The surface covered by the binder on its target, a bacterial HD domain-containing protein, was made of several helices and the loops between them. It included a pocket lined with histidines and aspartates, and a helical face where alanines and an isoleucine lay among glutamates.

The target had the sequence: MNNNIVTKLLYLLETKGSNIQYGNENVTQLEHALQCAELAEKNNFSKEIITAALLHDIGHLLYDGEDPIHEGKDGYHENLGADYLSTYYGEEVTRPIRAHVACKRYLSAVEDGYYEILSEASKISLEAQGGPFTKKEAEEFIKKPFMKEAVELRRIDDQAKVLNKETPNLEHFKNYLEDSLKH

The starting design, a 69-residue minibinder of four helices, was: SLYEQFQYFLRYFERRRAEAARASEEARRRLNSPEGLRRRDALIARLAQLVLEASRKGITQQQFAFLLQ

Predicted starting complex, target first:
Amino acid sequence: MNNNIVTKLLYLLETKGSNIQYGNENVTQLEHALQCAELAEKNNFSKEIITAALLHDIGHLLYDGEDPIHEGKDGYHENLGADYLSTYYGEEVTRPIRAHVACKRYLSAVEDGYYEILSEASKISLEAQGGPFTKKEAEEFIKKPFMKEAVELRRIDDQAKVLNKETPNLEHFKNYLEDSLKH
Amino acid sequence: SLYEQFQYFLRYFERRRAEAARASEEARRRLNSPEGLRRRDALIARLAQLVLEASRKGITQQQFAFLLQ
């Protein structure tokens, strides 16, 4: 593996990620990514999960101006990002990223109050995906490899939209990205 | 235009729903049941209201797309 991919990912976050606002908040995609990575670091998650937290929304940044559906792709950021990263990162990074959207269905099924805190848009998205998991679906979901980590990534994702929060910069997280590269 | 923005998100909603229906036979039956289809129609109506509201508040299409995450 080479360090060119880490430089490219950081450049993408620094440039495109700093110019795209997250939802209706004045938090940029870069700020959201940094908050996620910091929360993962503070909670003593592995270098792979810190990397996943920083990069989980990278799929939103990969197809600037072009429609990935015209290229036969599904257009979902979690799949686009996980597929792109799978060349360079192992499943401990990519499976949490791929699953982090579906984790809303899991948490809505197993955690009292989770569904109610979702925004109206998030509830519509959740219902489009099939709604909260049934008890059986949740039990089957959490048994899959790295799904406990994906759920923790989702909890971090839900918290990382604080306006004007100070965080470490991208350079702070660079070694996690380099050290997580697969061989 | 507002119509084009709504059509974009409607396509997104329908693709997500179709993928969920392909995930299992149980999910397919649930989502395509009469109740599932009534729920779909209600959610599409709510989506239309949210897209209109976002447009009136000046929220961009890209910003609205992140709300659906």

All structures and all changes in binding described here came from computation, not from experiment. A script chose the mutations and applied them to the best binder so far, called the parent.

The first design combined A20V in helix 1 with L67F in helix 4. In the parent, A20 lay against target Q129 and L67 against target G23. The pair came out behind in the prediction. Both residues kept their partners, with the valine also reaching target G130 and the phenylalanine N24 and A121. Added contact was thus no guarantee of a better fit, perhaps because one site had little room for bulk.

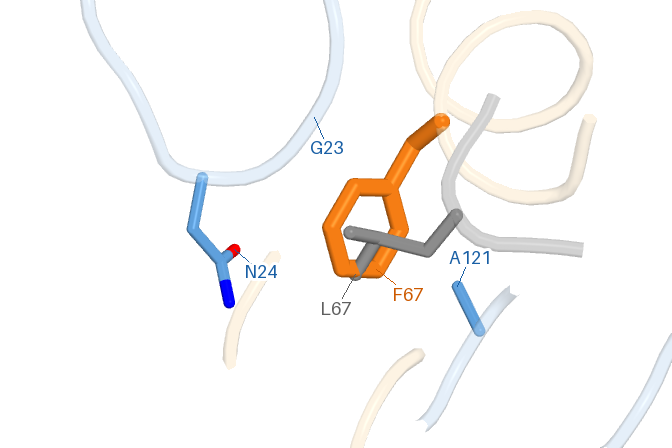
L67F with target G23, N24 and A121; in the close-ups, the old side chain is gray, the new one orange and target residues blue. Each close-up shows one of several predicted models, with close polar atoms joined by dashes; the text counts only contacts that most of the models share.

L68R and Q69H changed the C-terminus. L68 had touched target A121 and made a backbone hydrogen bond with S125, while Q69 lay against target H60 and hydrogen-bonded to H77 and K104. This design was predicted to bind worse. The arginine only grazed the target, and the histidine bonded to H60 instead of H77. Losing either the nonpolar contact or the glutamine's bonding geometry could have been responsible.

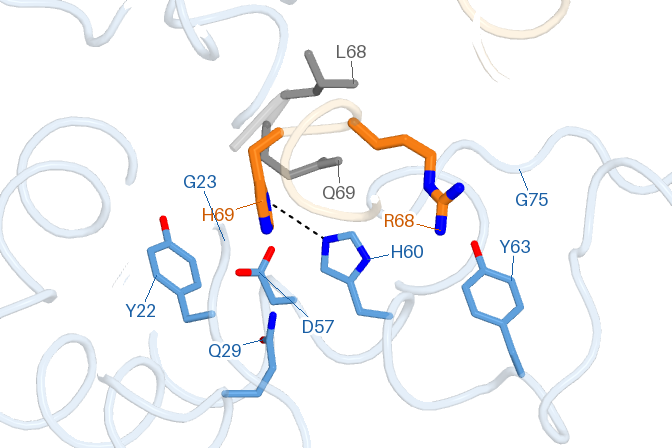
Q69H and L68R among target Y22, G23, Q29, D57, H60, Y63 and G75.

R17E and L67S replaced a helix 1 arginine, whose backbone bonded to that of target A128, and the leucine beside target G23. The prediction was essentially unchanged, and the parent was retained. Both new residues made only glancing contact, suggesting that neither original side chain was essential.

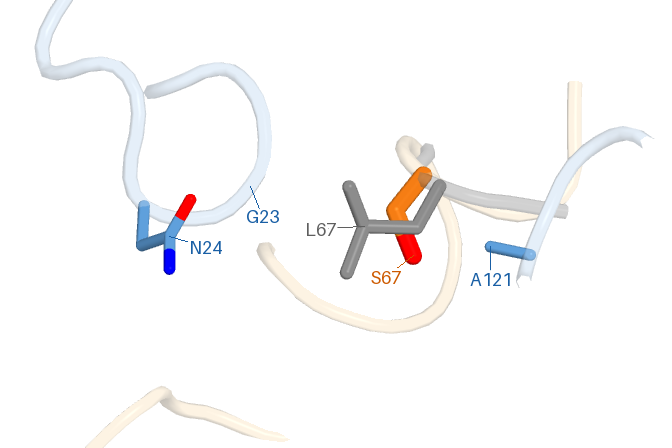
L67S beside target G23, N24 and A121.

L68Y alone altered the leucine that met target A121 and S125. The result was a predicted loss. The tyrosine lay against target H60 instead, and binder F66 lost its contacts with H60 and Q29. The ring probably did not fit the leucine's site and disturbed its neighbours.

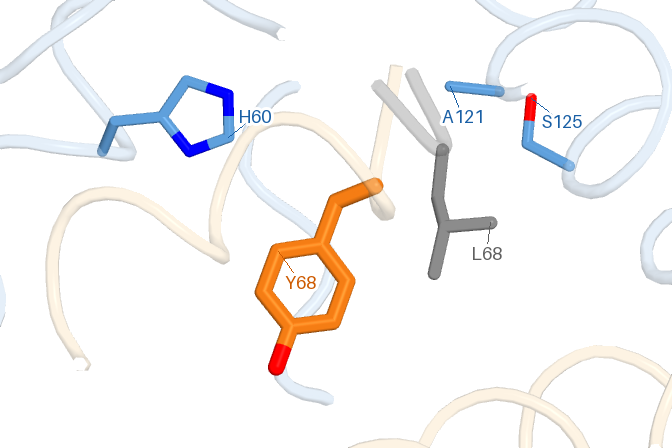
L68Y with target H60, A121 and S125.

R30L, in helix 2, removed a positive charge that sat near another, target R105. By the model, this design was less likely to bind. The leucine found no lasting partner, and binder R15 and A20 lost their target contacts. Any relief of repulsion may have been outweighed by a shift of helix 1.

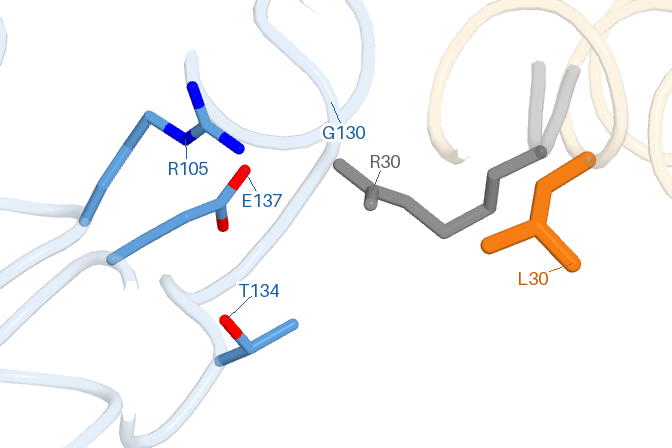
R30L with target R105, G130, T134 and E137.

Y12I changed a helix 1 residue resting on target Y76, and Q61T a helix 4 residue with no consistent partner. The design came out ahead in the prediction and became the parent. I12 touched target G75 as well as Y76, and T61 met target P68. Compact, branched side chains may have nestled better against this stretch, although their contributions could not be separated.

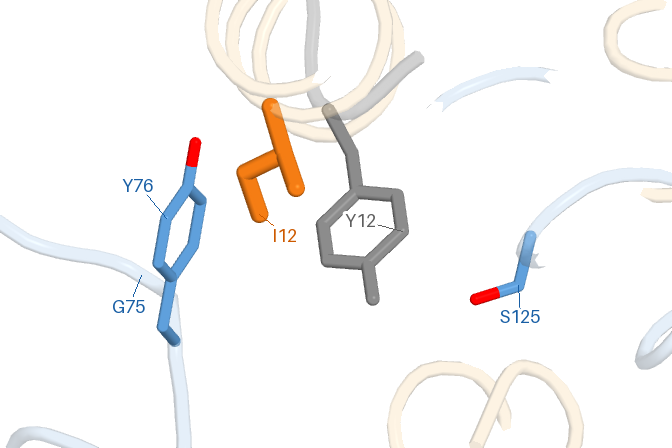
Y12I with target G75, Y76 and S125.

L47R and L67Y replaced two leucines, one in helix 3 that brushed target I124 and the other against target G23. The predicted loss was large. The model could not place the binder with confidence, so no new contacts could be read. A charge beside the nonpolar I124, or another aromatic ring at position 67, was a plausible cause.

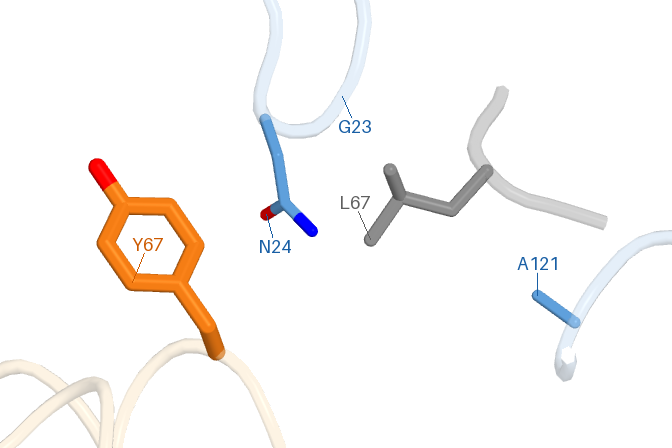
L67Y, laid onto the parent's pose, with target G23, N24 and A121.

R11K and R46S came next. R11, in helix 1, only skimmed target I69, whereas R46, in helix 3, lay along target E120 and I124 and formed a salt bridge with E120. The design was inferior by the score. K11 had no stable contact and S46 kept only I124, pointing to the missing salt bridge as the likelier cause.

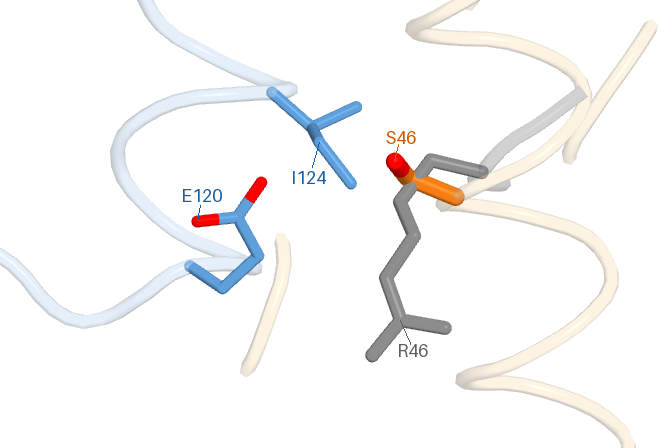
R46S beside target E120 and I124.

R16K was paired with F66D. R16, in helix 1, had touched target Y76, A128 and Q129 and formed a salt bridge with E78; F66, in helix 4, sat among target Y22, Q29, H32, D57 and H60. The design came out about level in the prediction and was not carried forward. K16 lost the salt bridge, but D66 hydrogen-bonded to target H60 and the backbone of G23, and binder Q62, Q63 and L67 gained hydrogen bonds. New polar contacts may have offset the losses.

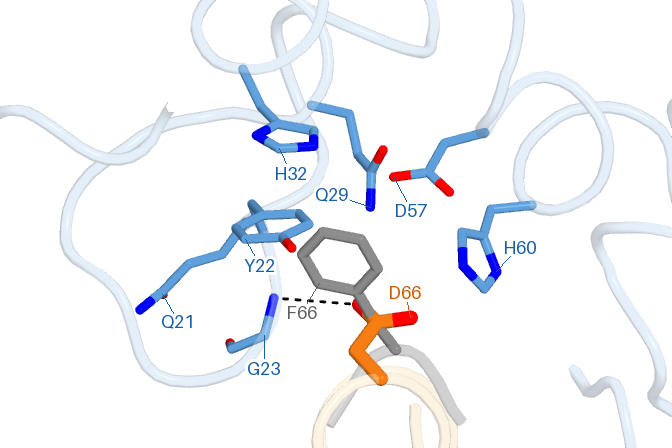
F66D among target Q21, Y22, G23, Q29, H32, D57 and H60.

Y8D and Q69K altered opposite ends of the binder. Y8 had rested on target P68 and I69, and Q69 had hydrogen-bonded to target D57, H60, H77 and S122. The design was predicted to bind far worse, and no reliable pose emerged. Aspartate would offer little nonpolar surface, and lysine cannot both donate and accept side-chain hydrogen bonds as glutamine does, so either may have contributed.

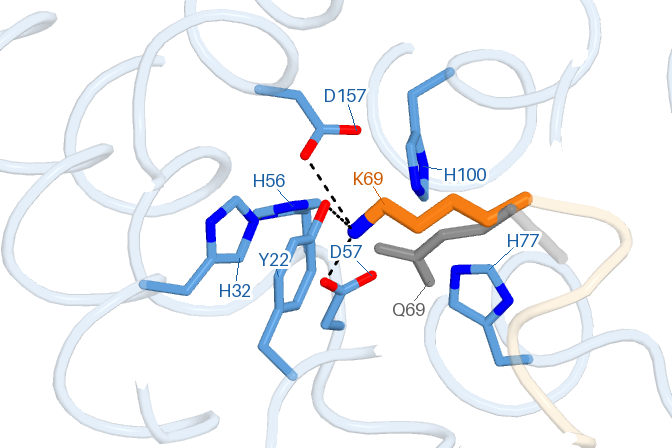
Q69K with target Y22, H32, H56, D57, H77, H100 and D157.

R39T removed a helix 3 arginine that formed a salt bridge with target E127. Predicted binding was about the same, and the parent stayed. The threonine made no persistent contact, so this bridge appeared dispensable, as solvent-exposed ion pairs often are.

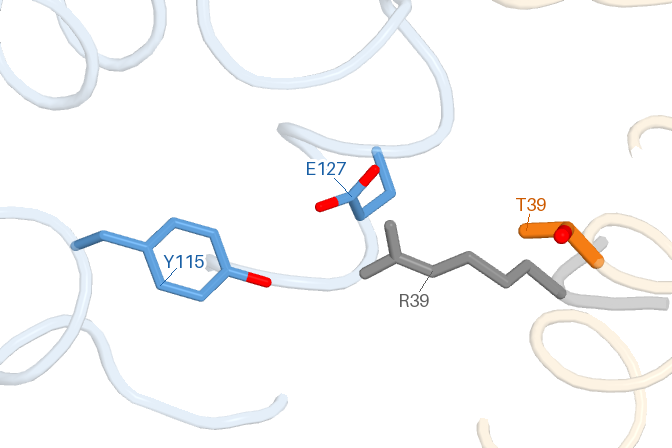
R39T with target Y115 and E127.

F13P replaced the helix 1 ring that covered target I124 and A128. The design was less likely to bind, by the model. Proline scarcely reached either residue, and binder Y8, I12 and R17 each lost a contact. Besides shrinking the hydrophobic surface, proline probably distorted the helix, since it lacks a backbone amide hydrogen.

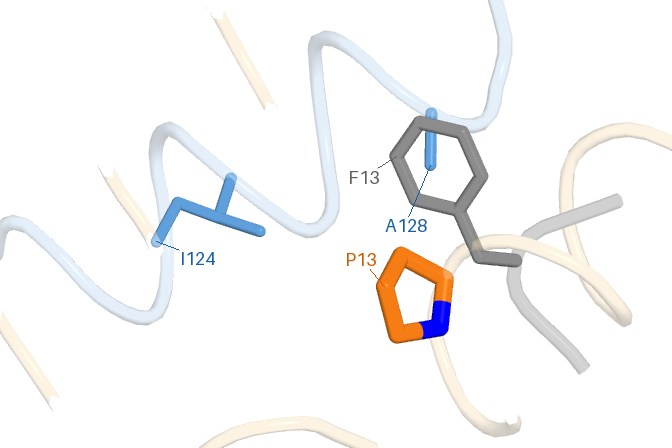
F13P beside target I124 and A128.

E26N changed a helix 2 residue at the fringe of target T134, while R46G removed the arginine lying on target E120 and I124. The design came out far behind in the prediction. N26 had no regular partner, and G46 hardly reached I124. Glycine gave up both the salt bridge and most of the packing, and may also have loosened helix 3.

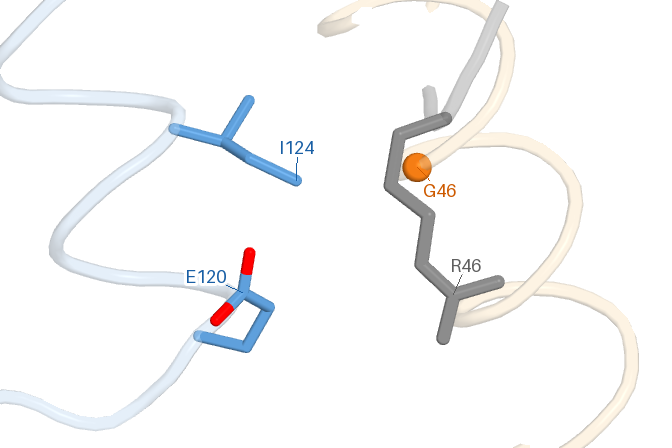
R46G with target E120 and I124.

R11F and R46H again changed the arginine near target I69 and the one paired with target E120. A predicted loss followed. F11 did not engage the target, and H46 touched both E120 and I124 but formed no salt bridge. Although each replacement of R46 had a companion mutation, together they suggested that packing alone could not substitute for a long, positively charged side chain.

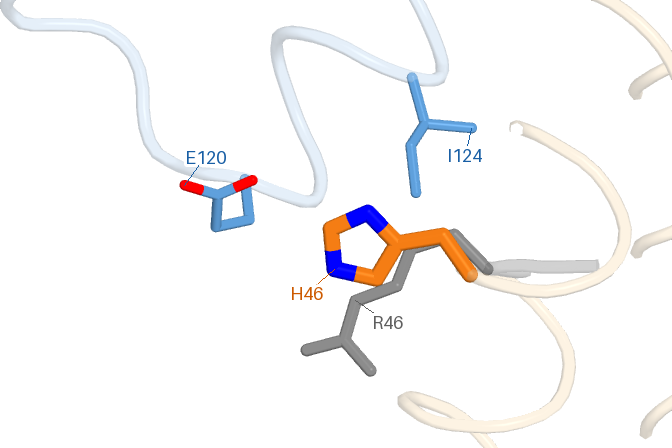
R46H next to target E120 and I124.

A20G and A65E replaced an alanine against target Q129 and a helix 4 alanine just within reach of target H60. The design was predicted to bind better and became the parent. G20 made only faint contact, while E65 settled against H60. Elsewhere, binder R30 gained a salt bridge with target E137, and binder Q63 a hydrogen bond to target G23. Glutamate's reach and polarity may have suited the histidine, or glycine may have let the binder reseat; neither mutation was tested alone.

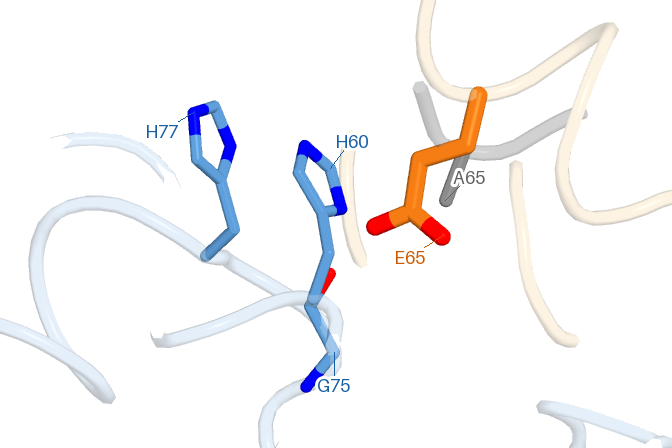
A65E with target H60, G75 and H77.

L68M changed the leucine that touched target A121 and made backbone hydrogen bonds with K104 and S125. It gave a predicted gain and was carried forward. Methionine kept A121 and K104 but added no partner, so the contacts did not explain the gain. A flexible, nonpolar chain may have fitted where charged arginine and bulky tyrosine had not.

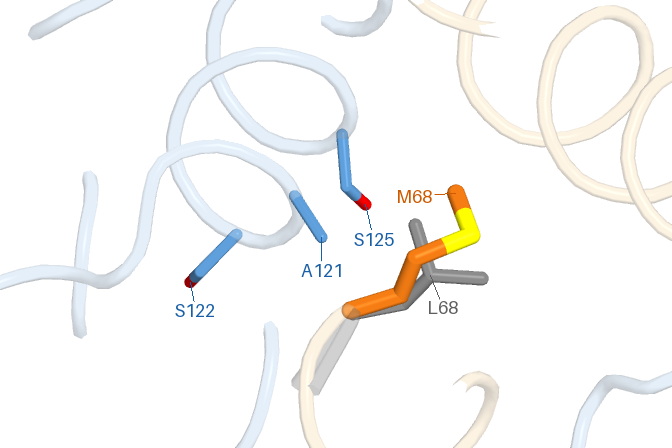
L68M beside target A121, S122 and S125.

Y8Q and E65L replaced the tyrosine on target I69 and the glutamate on target H60. The design was inferior by the score. Q8 still touched I69, but L65 left H60 for I69, and binder I12, R15 and E19 each lost an interaction. Weaker anchoring of helix 1 or the departure from H60 could have accounted for the result.

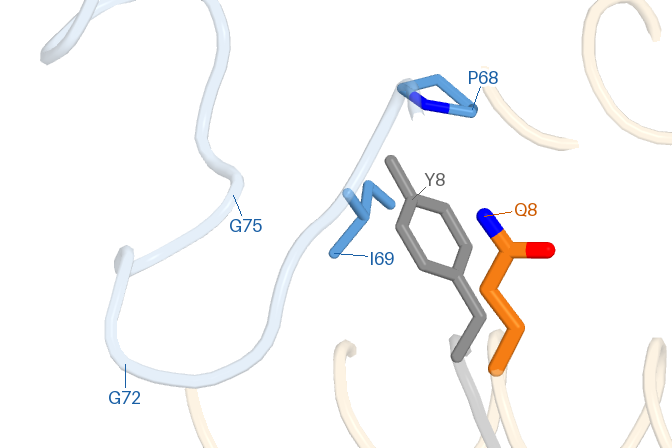
Y8Q with target P68, I69, G72 and G75.

The best design overall was the one produced by L68M, which also carried Y12I, A20G, Q61T and A65E. It was predicted to bind far better than the start, with a confidently modelled interface.

Its sequence was: SLYEQFQYFLRIFERRRAEGARASEEARRRLNSPEGLRRRDALIARLAQLVLEASRKGITTQQFEFLMQ

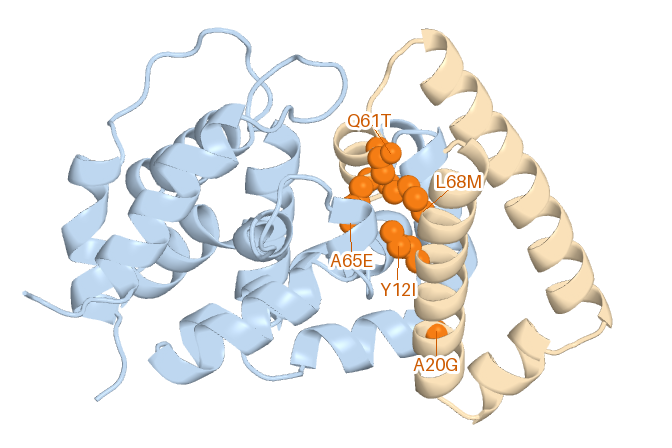
The final complex, with the target pale blue, the binder pale orange and side chains that differ from the start as orange spheres.

Taken together, the predictions favored a binder that covered the target's A121, I124 and A128 with nonpolar side chains. Phenylalanine at binder position 13 and methionine at 68 had direct support from single mutations, and leucines at 43, 47 and 50 completed the patch. At its edge, arginine at 46 was preferred opposite target E120, whereas the salt bridge from binder position 39 was expendable. Arginine also fared better than leucine at 30, despite a nearby positive charge.

Around the target's D57, H60 and H77, the favored binder offered polar groups, with glutamine at 69 and glutamate at 65, and aspartate was tolerated at 66 alongside R16K. Along target P68 to Y76, it presented tyrosine at 8 and compact, branched residues at 12 and 61. These preferences were less certain because they rested on paired mutations. The predictions argued against proline at 13, shorter side chains at 46 and tyrosine at 68, and more tentatively against aromatic rings at 67 or charged side chains at 8, 47, 68 and 69.